Q: The target is a DUF695 domain-containing protein from Bacteroidota: MNLERYPYINSNDFQDYEFYSDGPKGRIKKIVMFTKIPNSEPPIYNLGFGDQDPHSGETDDVVVSNNEDRDIVLATVANTIVEFCNHYGNHYIYAKGSTTARTRLYQMGIAGLWEEISKDFDVYGLKDNDWHLFKPNTINYEAFLVRQK

The starting nanobody, numbered sequentially along its chain, is: QVQLVESGGGSVQAGGSLRLSCAASGNTSRLKTMGWFRQGPGKEREGVASINLGDGRTYYTDSVKGRFTISQDNAKNTIYLQMNSLKPEDTAMYFCAGSNLPEGVRNDFNDGVYWGRGTQVTVSS

Co-folded model of the target and the binder:
């Protein structure tokens, strides 16, 4: 995938990633966390993504930060998936926003970069309790499964 | 919608055998994986065994390897769990689960997963 991205650092044995978004709202710390979904074999990992609260240090995926860099942020997150899977093996990554609006934003990001994302990843969308091959701009999915090709 | 119905539970002495069945009905053509989970008294639900319905690949949790065998009959949309050499610690409510996850992934999160009501297995010493 050949997209502009932010530099990031990892921690917690390649399971946590942090980077900074720079834009009109200033410098916002973004966190990506991979957590094994309990009793998944082969493993499926949850991707947690959001802003770090500067006072508590906790990740908050409810508030949508508008730093006008959505594509760069998404490309950065996609690269953390690649790095995670290089160390842990090629697993399905599950992603769902904490709200319907947040999940819609994930979908819009994937659809906007679909030509590049589809080269490197298989993407599935959840609809009516079934997984479907992701199709941009057709239906609103409820969650996503992503795997590096 | 998919519905899953378990049968074959019951009581047995330690060292005995039981065979569980799970029949799937409804829109079963989308099912990719089926399997068994169990929940013992005071314990969290855990995966036991699963099977990929397309290629027959199986998985077993370590505590049942060599004793339990999962199998399928695709003509009947049914999977089985043959449980041999049963131990008191195998006592649990056993749940059938099915998923349309690609490539036979087994898990206990709810998205894209169908659950049966469960069947009780009790192993007395």
């Amino acid at each position: 995938m050949n997209l502009e991205r932010y530099p990031y650092i990892n921690s917690n044995d390649f399971q946590d990633y942090e980077f900074y978004s720079d834009g009109p709202k200033g410098r916002i710390k973004k966190i990506v966390m991979f957590t094994k979904i309990p009793n998944s074999e082969p493993p499926i990992y949850n991707l947690g993504f959001g802003d770090q609260d500067p006072h508590s240090g906790e990740t908050d995926d409810v508030v949508v930060s508008n730093n006008e860099d959505r594509d760069i942020v998404l490309a950065t997150v996609a690269n953390t998936i690649v790095e995670f899977c290089n160390h842990y093996g090629n697993h399905y990554i599950y992603a769902k926003g904490s709200t319907t609006a947040r999940t819609r934003l994930y979908q819009m990001g994937i659809a906007g970069l679909w030509e590049e994302i589809s080269k490197d990843f298989d993407v599935y969308g959840l609809k009516d309790n079934d997984w479907h091959l992701f199709k941009p701009n057709t239906i609103n999915y409820e969650a996503f499964l992503v795997r590096q090709k | 919608q998919v519905q899953l119905v378990e049968s074959g539970g019951g009581s047995v002495q330690a060292g005995g055998s039981l065979r569980l069945s799970c029949a799937a009905s409804g829109n079963t053509s989308r099912l990719k994986t089926m399997g068994w989970f169990r929940q013992g008294p005071g314990k969290e639900r855990e995966g036991v065994a699963s099977i990929n319905l397309g290629d027959g690949r199986t998985y077993y949790t370590d505590s049942v390897k060599g004793r339990f065998t999962i199998s399928q009959d695709n003509a009947k949309n049914t999977i089985y769990l043959q449980m041999n050499s049963l131990k008191p610690e195998d006592t649990a409510m056993y749940f059938c689960a099915g998923s349309n996850l690609p490539e036979g992934v087994r898990n206990d999160f709810n998205d894209g997963v169908y659950w049966g009501r469960g069947t009780q297995v009790t192993v007395s010493s």

A: Every structure and outcome here comes from prediction, not measurement.

Q: What happens with L101S and P102A in the binder's CDR3?

A: The calculation disfavors the pair. L101 packs against the target's W131 and L145, while P102 grazes its Y92. The variant has no reliable pose. Shrinking both residues probably costs hydrophobic contact, though their effects cannot be separated.

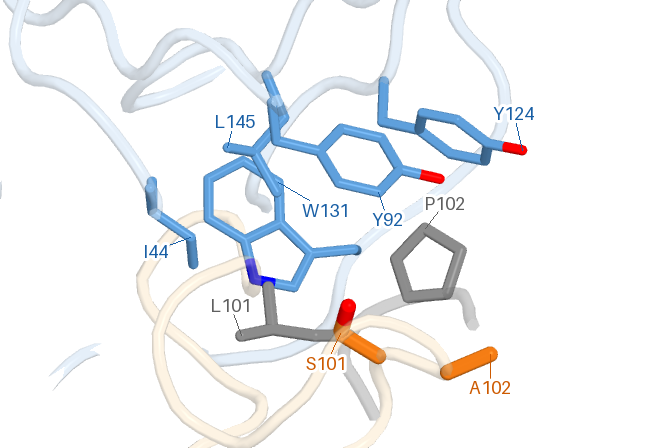
L101S and P102A are overlaid on the earlier pose near target W131 and L145, with old side chains gray, new ones orange and target residues blue. Each close-up shows one of several predicted models, with close polar atoms joined by dashes; the text goes by what most predictions agree on, which may be fewer bonds.

Q: What about R106L, also in CDR3?

A: It is predicted to strengthen binding and becomes the incumbent, the design each new step builds on. Arginine lies against target E41, sharing a backbone hydrogen bond, whereas leucine only brushes N39, S40 and E41. Binder E103 gains packing on target Y92 and R147, but F109 leaves target I44. These mixed changes do not clearly explain the gain.

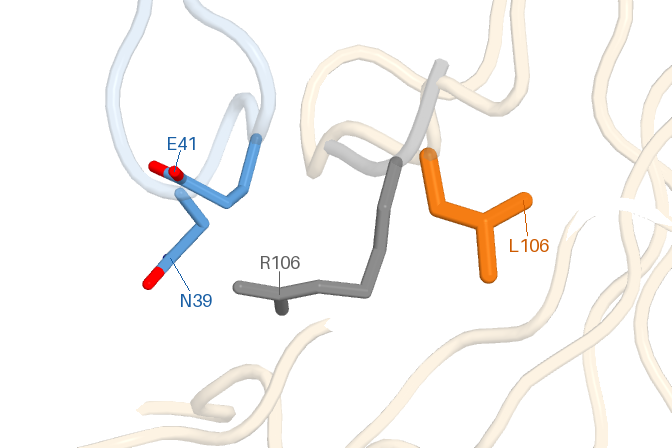
R106L is shown beside target N39 and E41.

Q: And N100R, G104S and F109L together?

A: This CDR3 trio is expected to hurt. In the incumbent, N100 touches target D130 and hydrogen-bonds to the W131 backbone, G104 skims target E41 and P42, and F109 rests on target I37 and Y94. No dependable pose emerges. A bulkier residue at 100, a less flexible 104 or a lost ring at 109 could each be responsible.

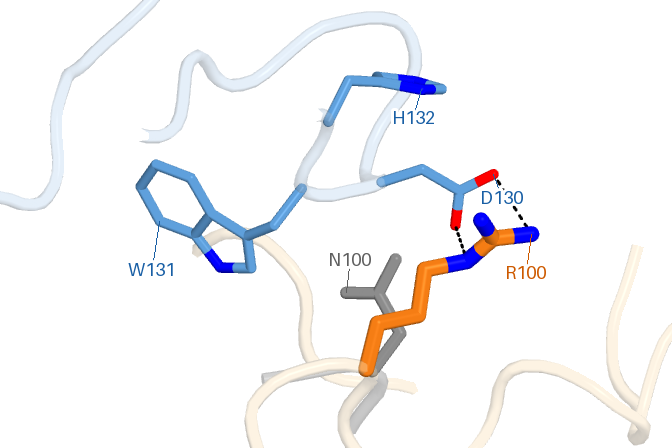
N100R appears with target D130, W131 and H132.

Q: How do D108F and D111A fare in CDR3?

A: They are predicted to weaken binding greatly. D108 sits against target N39. D111 packs on target Y94 and L126, hydrogen-bonds to Y94 and, through its backbone, to W131, and forms a salt bridge with K96. Alanine cannot make those polar side-chain bonds, which may matter, but the variant's placement is uncertain.

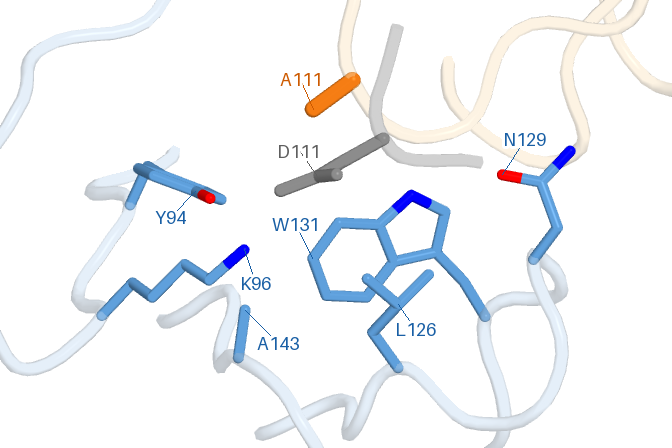
D111A is overlaid on the earlier pose among target Y94, K96, L126 and W131.

Q: And D108F alone?

A: It is disfavored too, though less severely. A large ring replaces the small acid beside target N39, and no trustworthy pose results. The loop in this form may not accommodate it, and D111A appears to add a cost of its own.

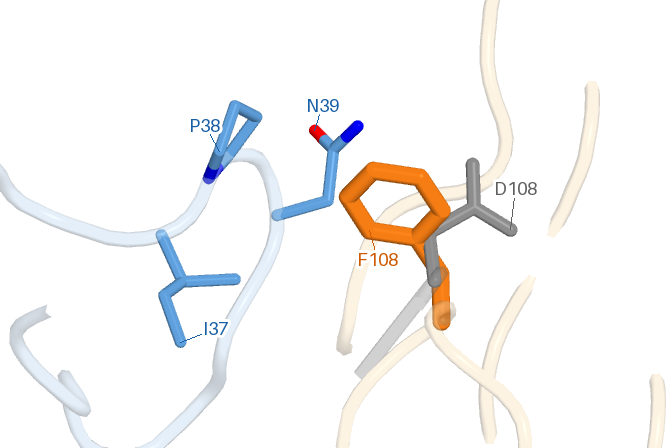
D108F is shown near target I37, P38 and N39.

Q: What comes of R30K in CDR1 with P102L in CDR3?

A: The calculation favors them, and both carry forward. R30 hydrogen-bonds to the backbone of target W131, while K30 instead forms a salt bridge with target D130. P102 lies on target Y92 and Y124, while L102 reaches I44 and L145. Binder L101 shifts from L145 onto those tyrosines, and E103 loses its packing on Y92 and R147. Two leucines plausibly cover this hydrophobic patch well, but this step cannot divide the credit between the swaps.

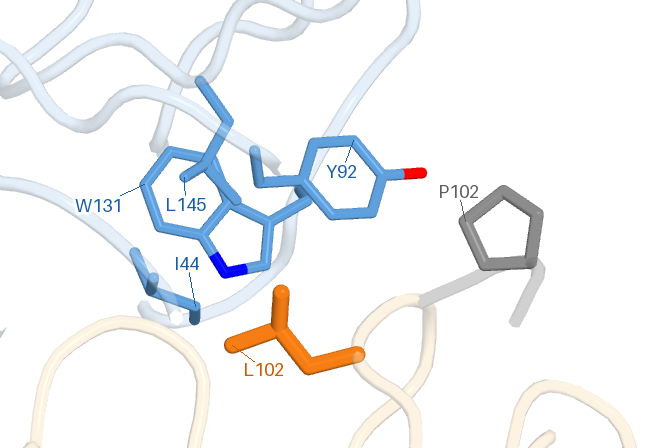
P102L is shown near target I44, Y92 and L145, with the old binder overlaid on the new pose.

Q: What does D111Y do?

A: It is expected to hurt badly. Tyrosine keeps the packing on target Y94 and L126 and the backbone bond to W131, but gives up the Y94 hydrogen bond and K96 salt bridge. Binder K30 also stops packing on target D130. The ring may be too large for this spot.

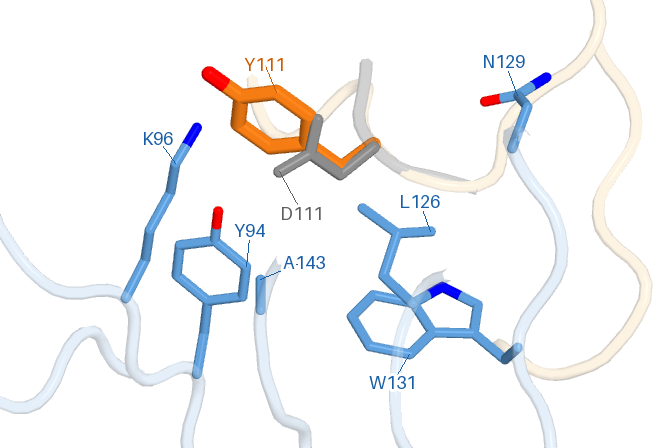
D111Y is drawn among target Y94, K96, L126 and W131.

Q: And going back with K30R?

A: The reversal is predicted to weaken binding. Arginine trades the salt bridge with target D130 for a hydrogen bond to the W131 backbone. Binder N100 also comes off D130, and D111 loses its bridge to target K96. Both side chains are positive, so lysine's advantage probably lies in where it places the charge.

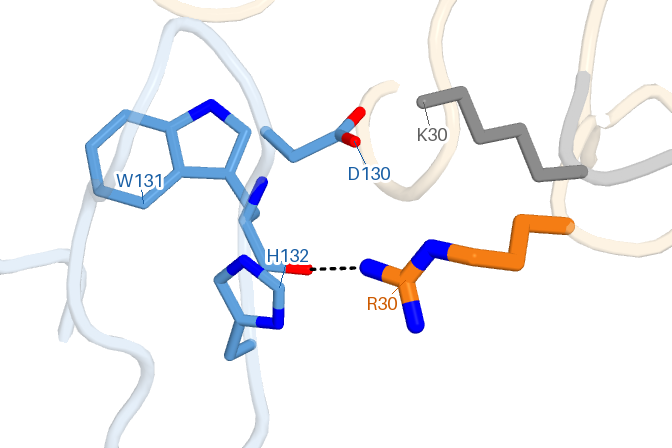
K30R appears beside target D130, W131 and H132.

Q: How about V113P in CDR3?

A: The calculation strongly disfavors it. The backbone of V113 hydrogen-bonds to target N129, and the variant finds no reliable pose. Proline lacks an amide hydrogen and restricts the backbone, so it may disrupt that bond or the loop's shape.

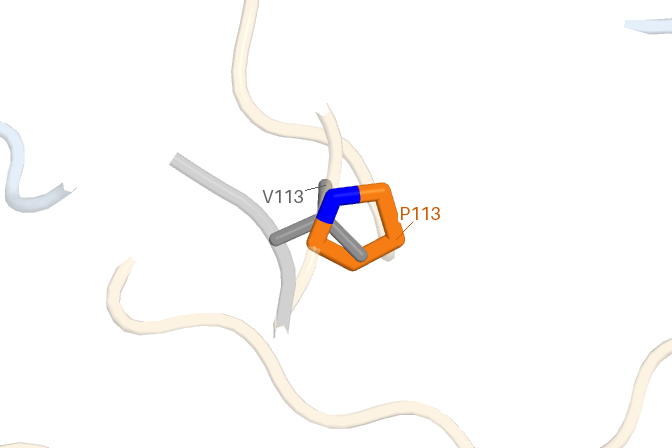
V113P is overlaid on the earlier pose, with no target residue close enough to draw.

Q: What if L102P accompanies V113P?

A: Predicted binding again weakens sharply. Besides altering the backbone beside target N129, this removes the leucine lying on target I44 and L145, and the pose is uncertain. V113P is already heavily disfavored alone, so little can be learned about position 102.

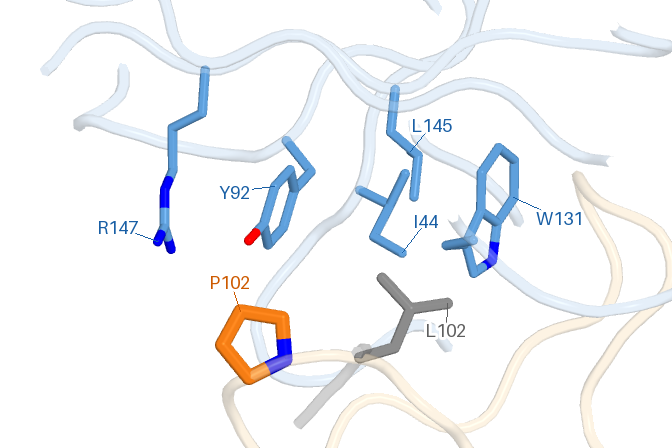
L102P is overlaid on the earlier pose near target I44, Y92 and L145.

Q: And N107G, D108F and D111A together in CDR3?

A: They are expected to help, and all join the incumbent. N107 packs on target N39, whereas glycine only skims P38 through S40. D108 scarcely reaches target P38, but F108 packs against it and adds a backbone-to-backbone hydrogen bond. A111 retains the packing on target Y94 and the backbone bond to W131, without aspartate's polar side-chain bonds or its L126 contact. Binder F109 regains target I44, and Y114 replaces G112 in contacting target N129.

Q: Why would that differ from the earlier D108F and D111A step?

A: Glycine may let the loop bend enough to seat the phenylalanine. However, K30 and L102 have also arrived since then, so N107G cannot be singled out.

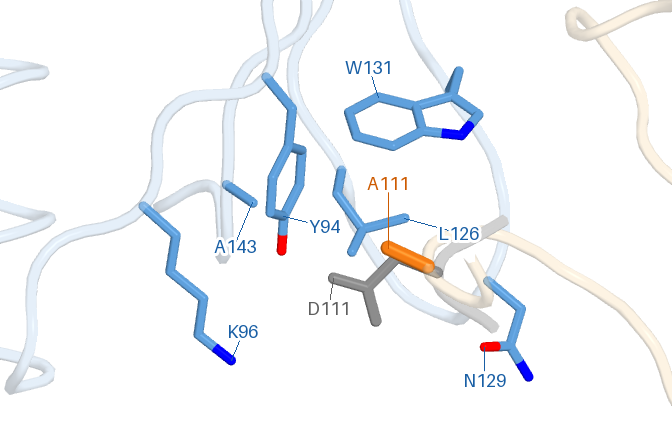
D111A is shown with target Y94, K96, L126 and W131.

Q: What about A111L?

A: It is predicted to weaken binding substantially. Leucine packs on target Y94 and L126 but loses alanine's backbone bond to W131. Although binder E103 gains a salt bridge with target R147, contacts lapse between L102 and target Y92, V105 and target E41, and F108 and target P38. As with tyrosine, bulk here seems to unsettle the wider interface.

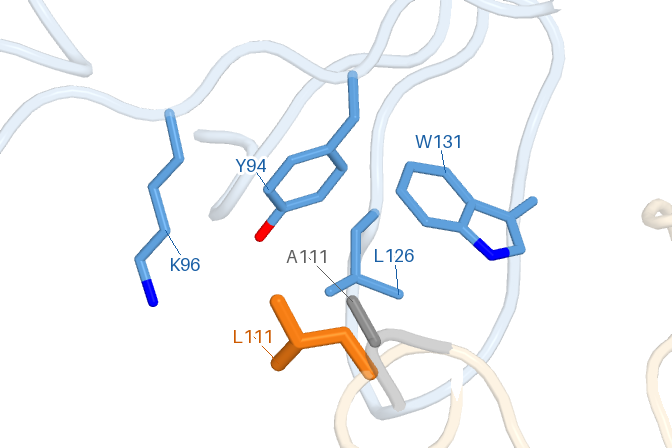
A111L appears among target Y94, K96, L126 and W131.

Q: How do T33V in CDR1 and L102P fare?

A: The calculation disfavors them. Neither residue at 33 touches the target consistently. P102 keeps leucine's contacts with target Y92 and L145 and exchanges I44 for Y124 and W131. Binder V105 moves onto target I44 and Y92, but L101 leaves Y92 and Y124, and Y59 in CDR2 leaves target P42. The rearranged packing may be poorer, or T33V may disturb the nanobody itself.

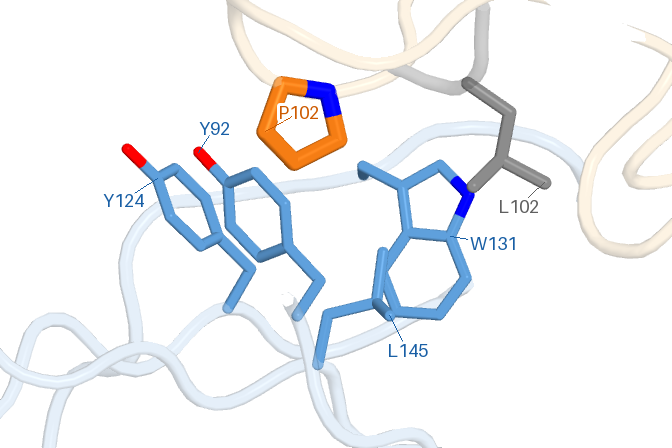
L102P is shown near target Y92, Y124, W131 and L145, with the old binder overlaid on the new pose.

Q: And L101Y with V105I in CDR3?

A: These are expected to hurt considerably. L101 nestles against target Y92, Y124 and W131, and V105 pairs its backbone with that of target E41. Both swaps add bulk, and the variant has no convincing pose to show which matters.

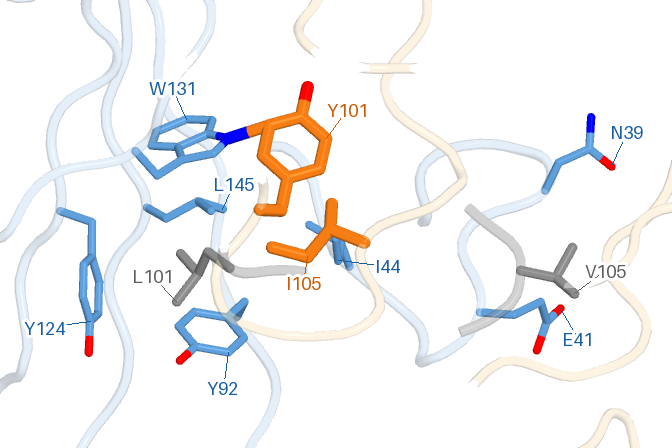
L101Y and V105I are drawn with target E41, Y92, Y124 and W131.

Q: What does L101Y do alone?

A: It is strongly disfavored by the calculation, so it could account for the previous result. Again no reliable pose forms. The target's Y92, Y124 and W131 seem to suit a flexible aliphatic side chain better than a larger, rigid ring with a hydroxyl.

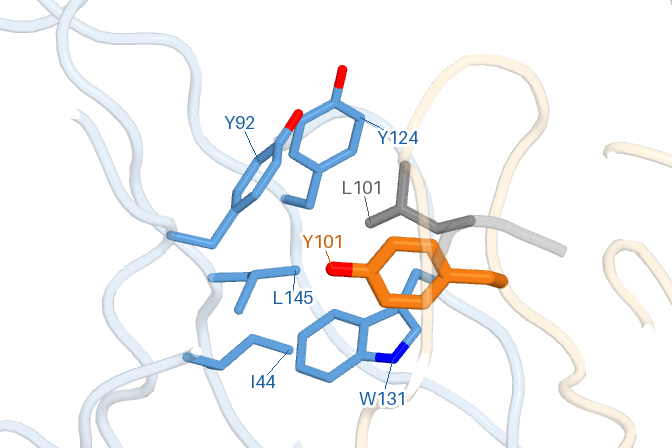
L101Y is shown near target Y92, Y124 and W131.

Q: How about Y114M in CDR3?

A: A large drop in binding is predicted. Y114 lies against target N129 and D130 and hydrogen-bonds to D130. The variant cannot be placed with confidence, plausibly because methionine offers neither the flat ring nor the hydroxyl this polar loop seems to suit.

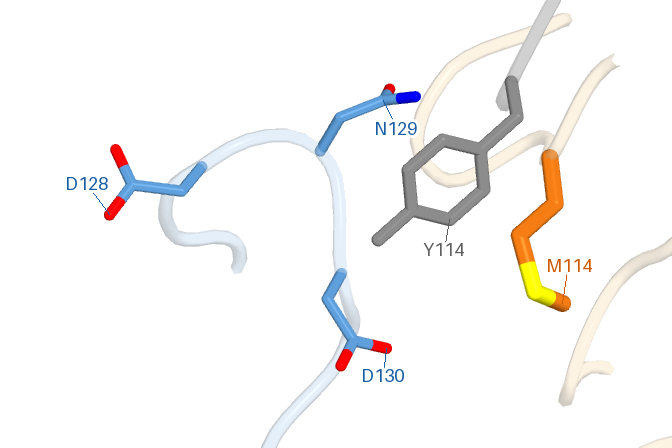
Y114M appears beside target D128, N129 and D130.

Q: And R57S in CDR2 with L101Y and V113P?

A: The combination is expected to hurt severely, and its pose is uncertain. R57 has no lasting target contact, L101 sits on the target's aromatic patch, and V113 now only grazes target N129. L101Y and V113P are each heavily disfavored alone, so the effect of R57S remains unknown.

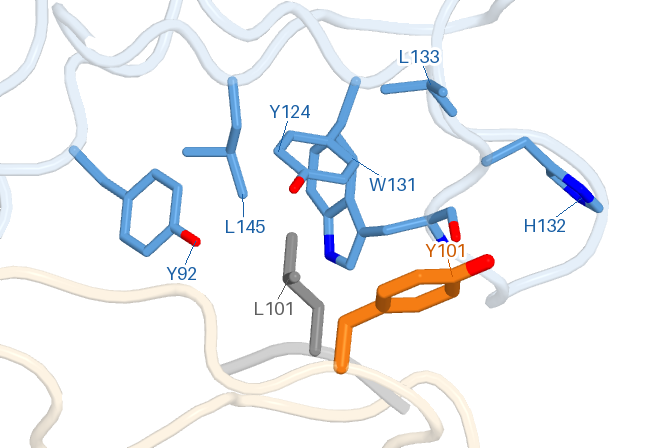
L101Y is overlaid on the earlier pose near target Y92, Y124 and W131.

Q: Which design comes out best?

A: The incumbent carrying R30K, P102L, R106L, N107G, D108F and D111A. The calculation favors it far above the start, with moderate confidence in its interface. Its sequence is: QVQLVESGGGSVQAGGSLRLSCAASGNTSKLKTMGWFRQGPGKEREGVASINLGDGRTYYTDSVKGRFTISQDNAKNTIYLQMNSLKPEDTAMYFCAGSNLLEGVLGFFNAGVYWGRGTQVTVSS

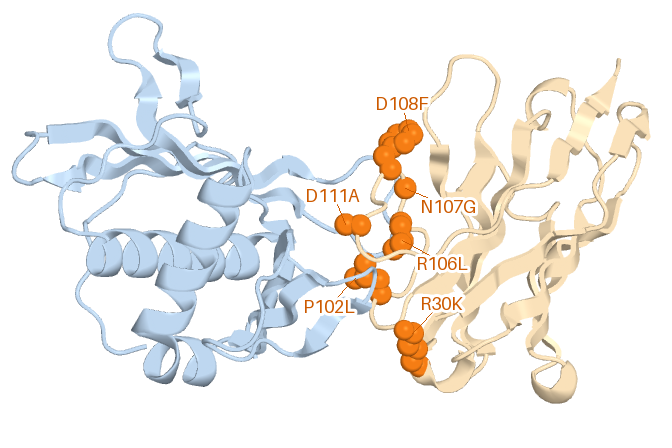
The whole final complex shows the target in pale blue, the binder in pale orange and the changed side chains as orange spheres.

Q: What does this target want from a binder?

A: The predictions favor hydrophobic CDR3 side chains across the target's strands and neighboring loop. Binder L101 covers target Y92, Y124 and W131, L102 covers I44, Y92 and L145, and F109 covers I37, I44, Y94 and W131. Around target D130 they favor polar partners: lysine at binder position 30 for the salt bridge, and tyrosine at 114 for a hydrogen bond.

Backbone bonding supports the modelled interface too. Binder N100 and A111 engage the main chain of target W131, while V105 and F108 pair with target E41 and P38. Phenylalanine at 108 is favored only in the design that also has G107 and A111, and leucine is preferred to arginine at 106.

The predictions argue against tyrosine at binder position 101, bulky residues at 111, proline at 113, methionine at 114 and a return to arginine at 30.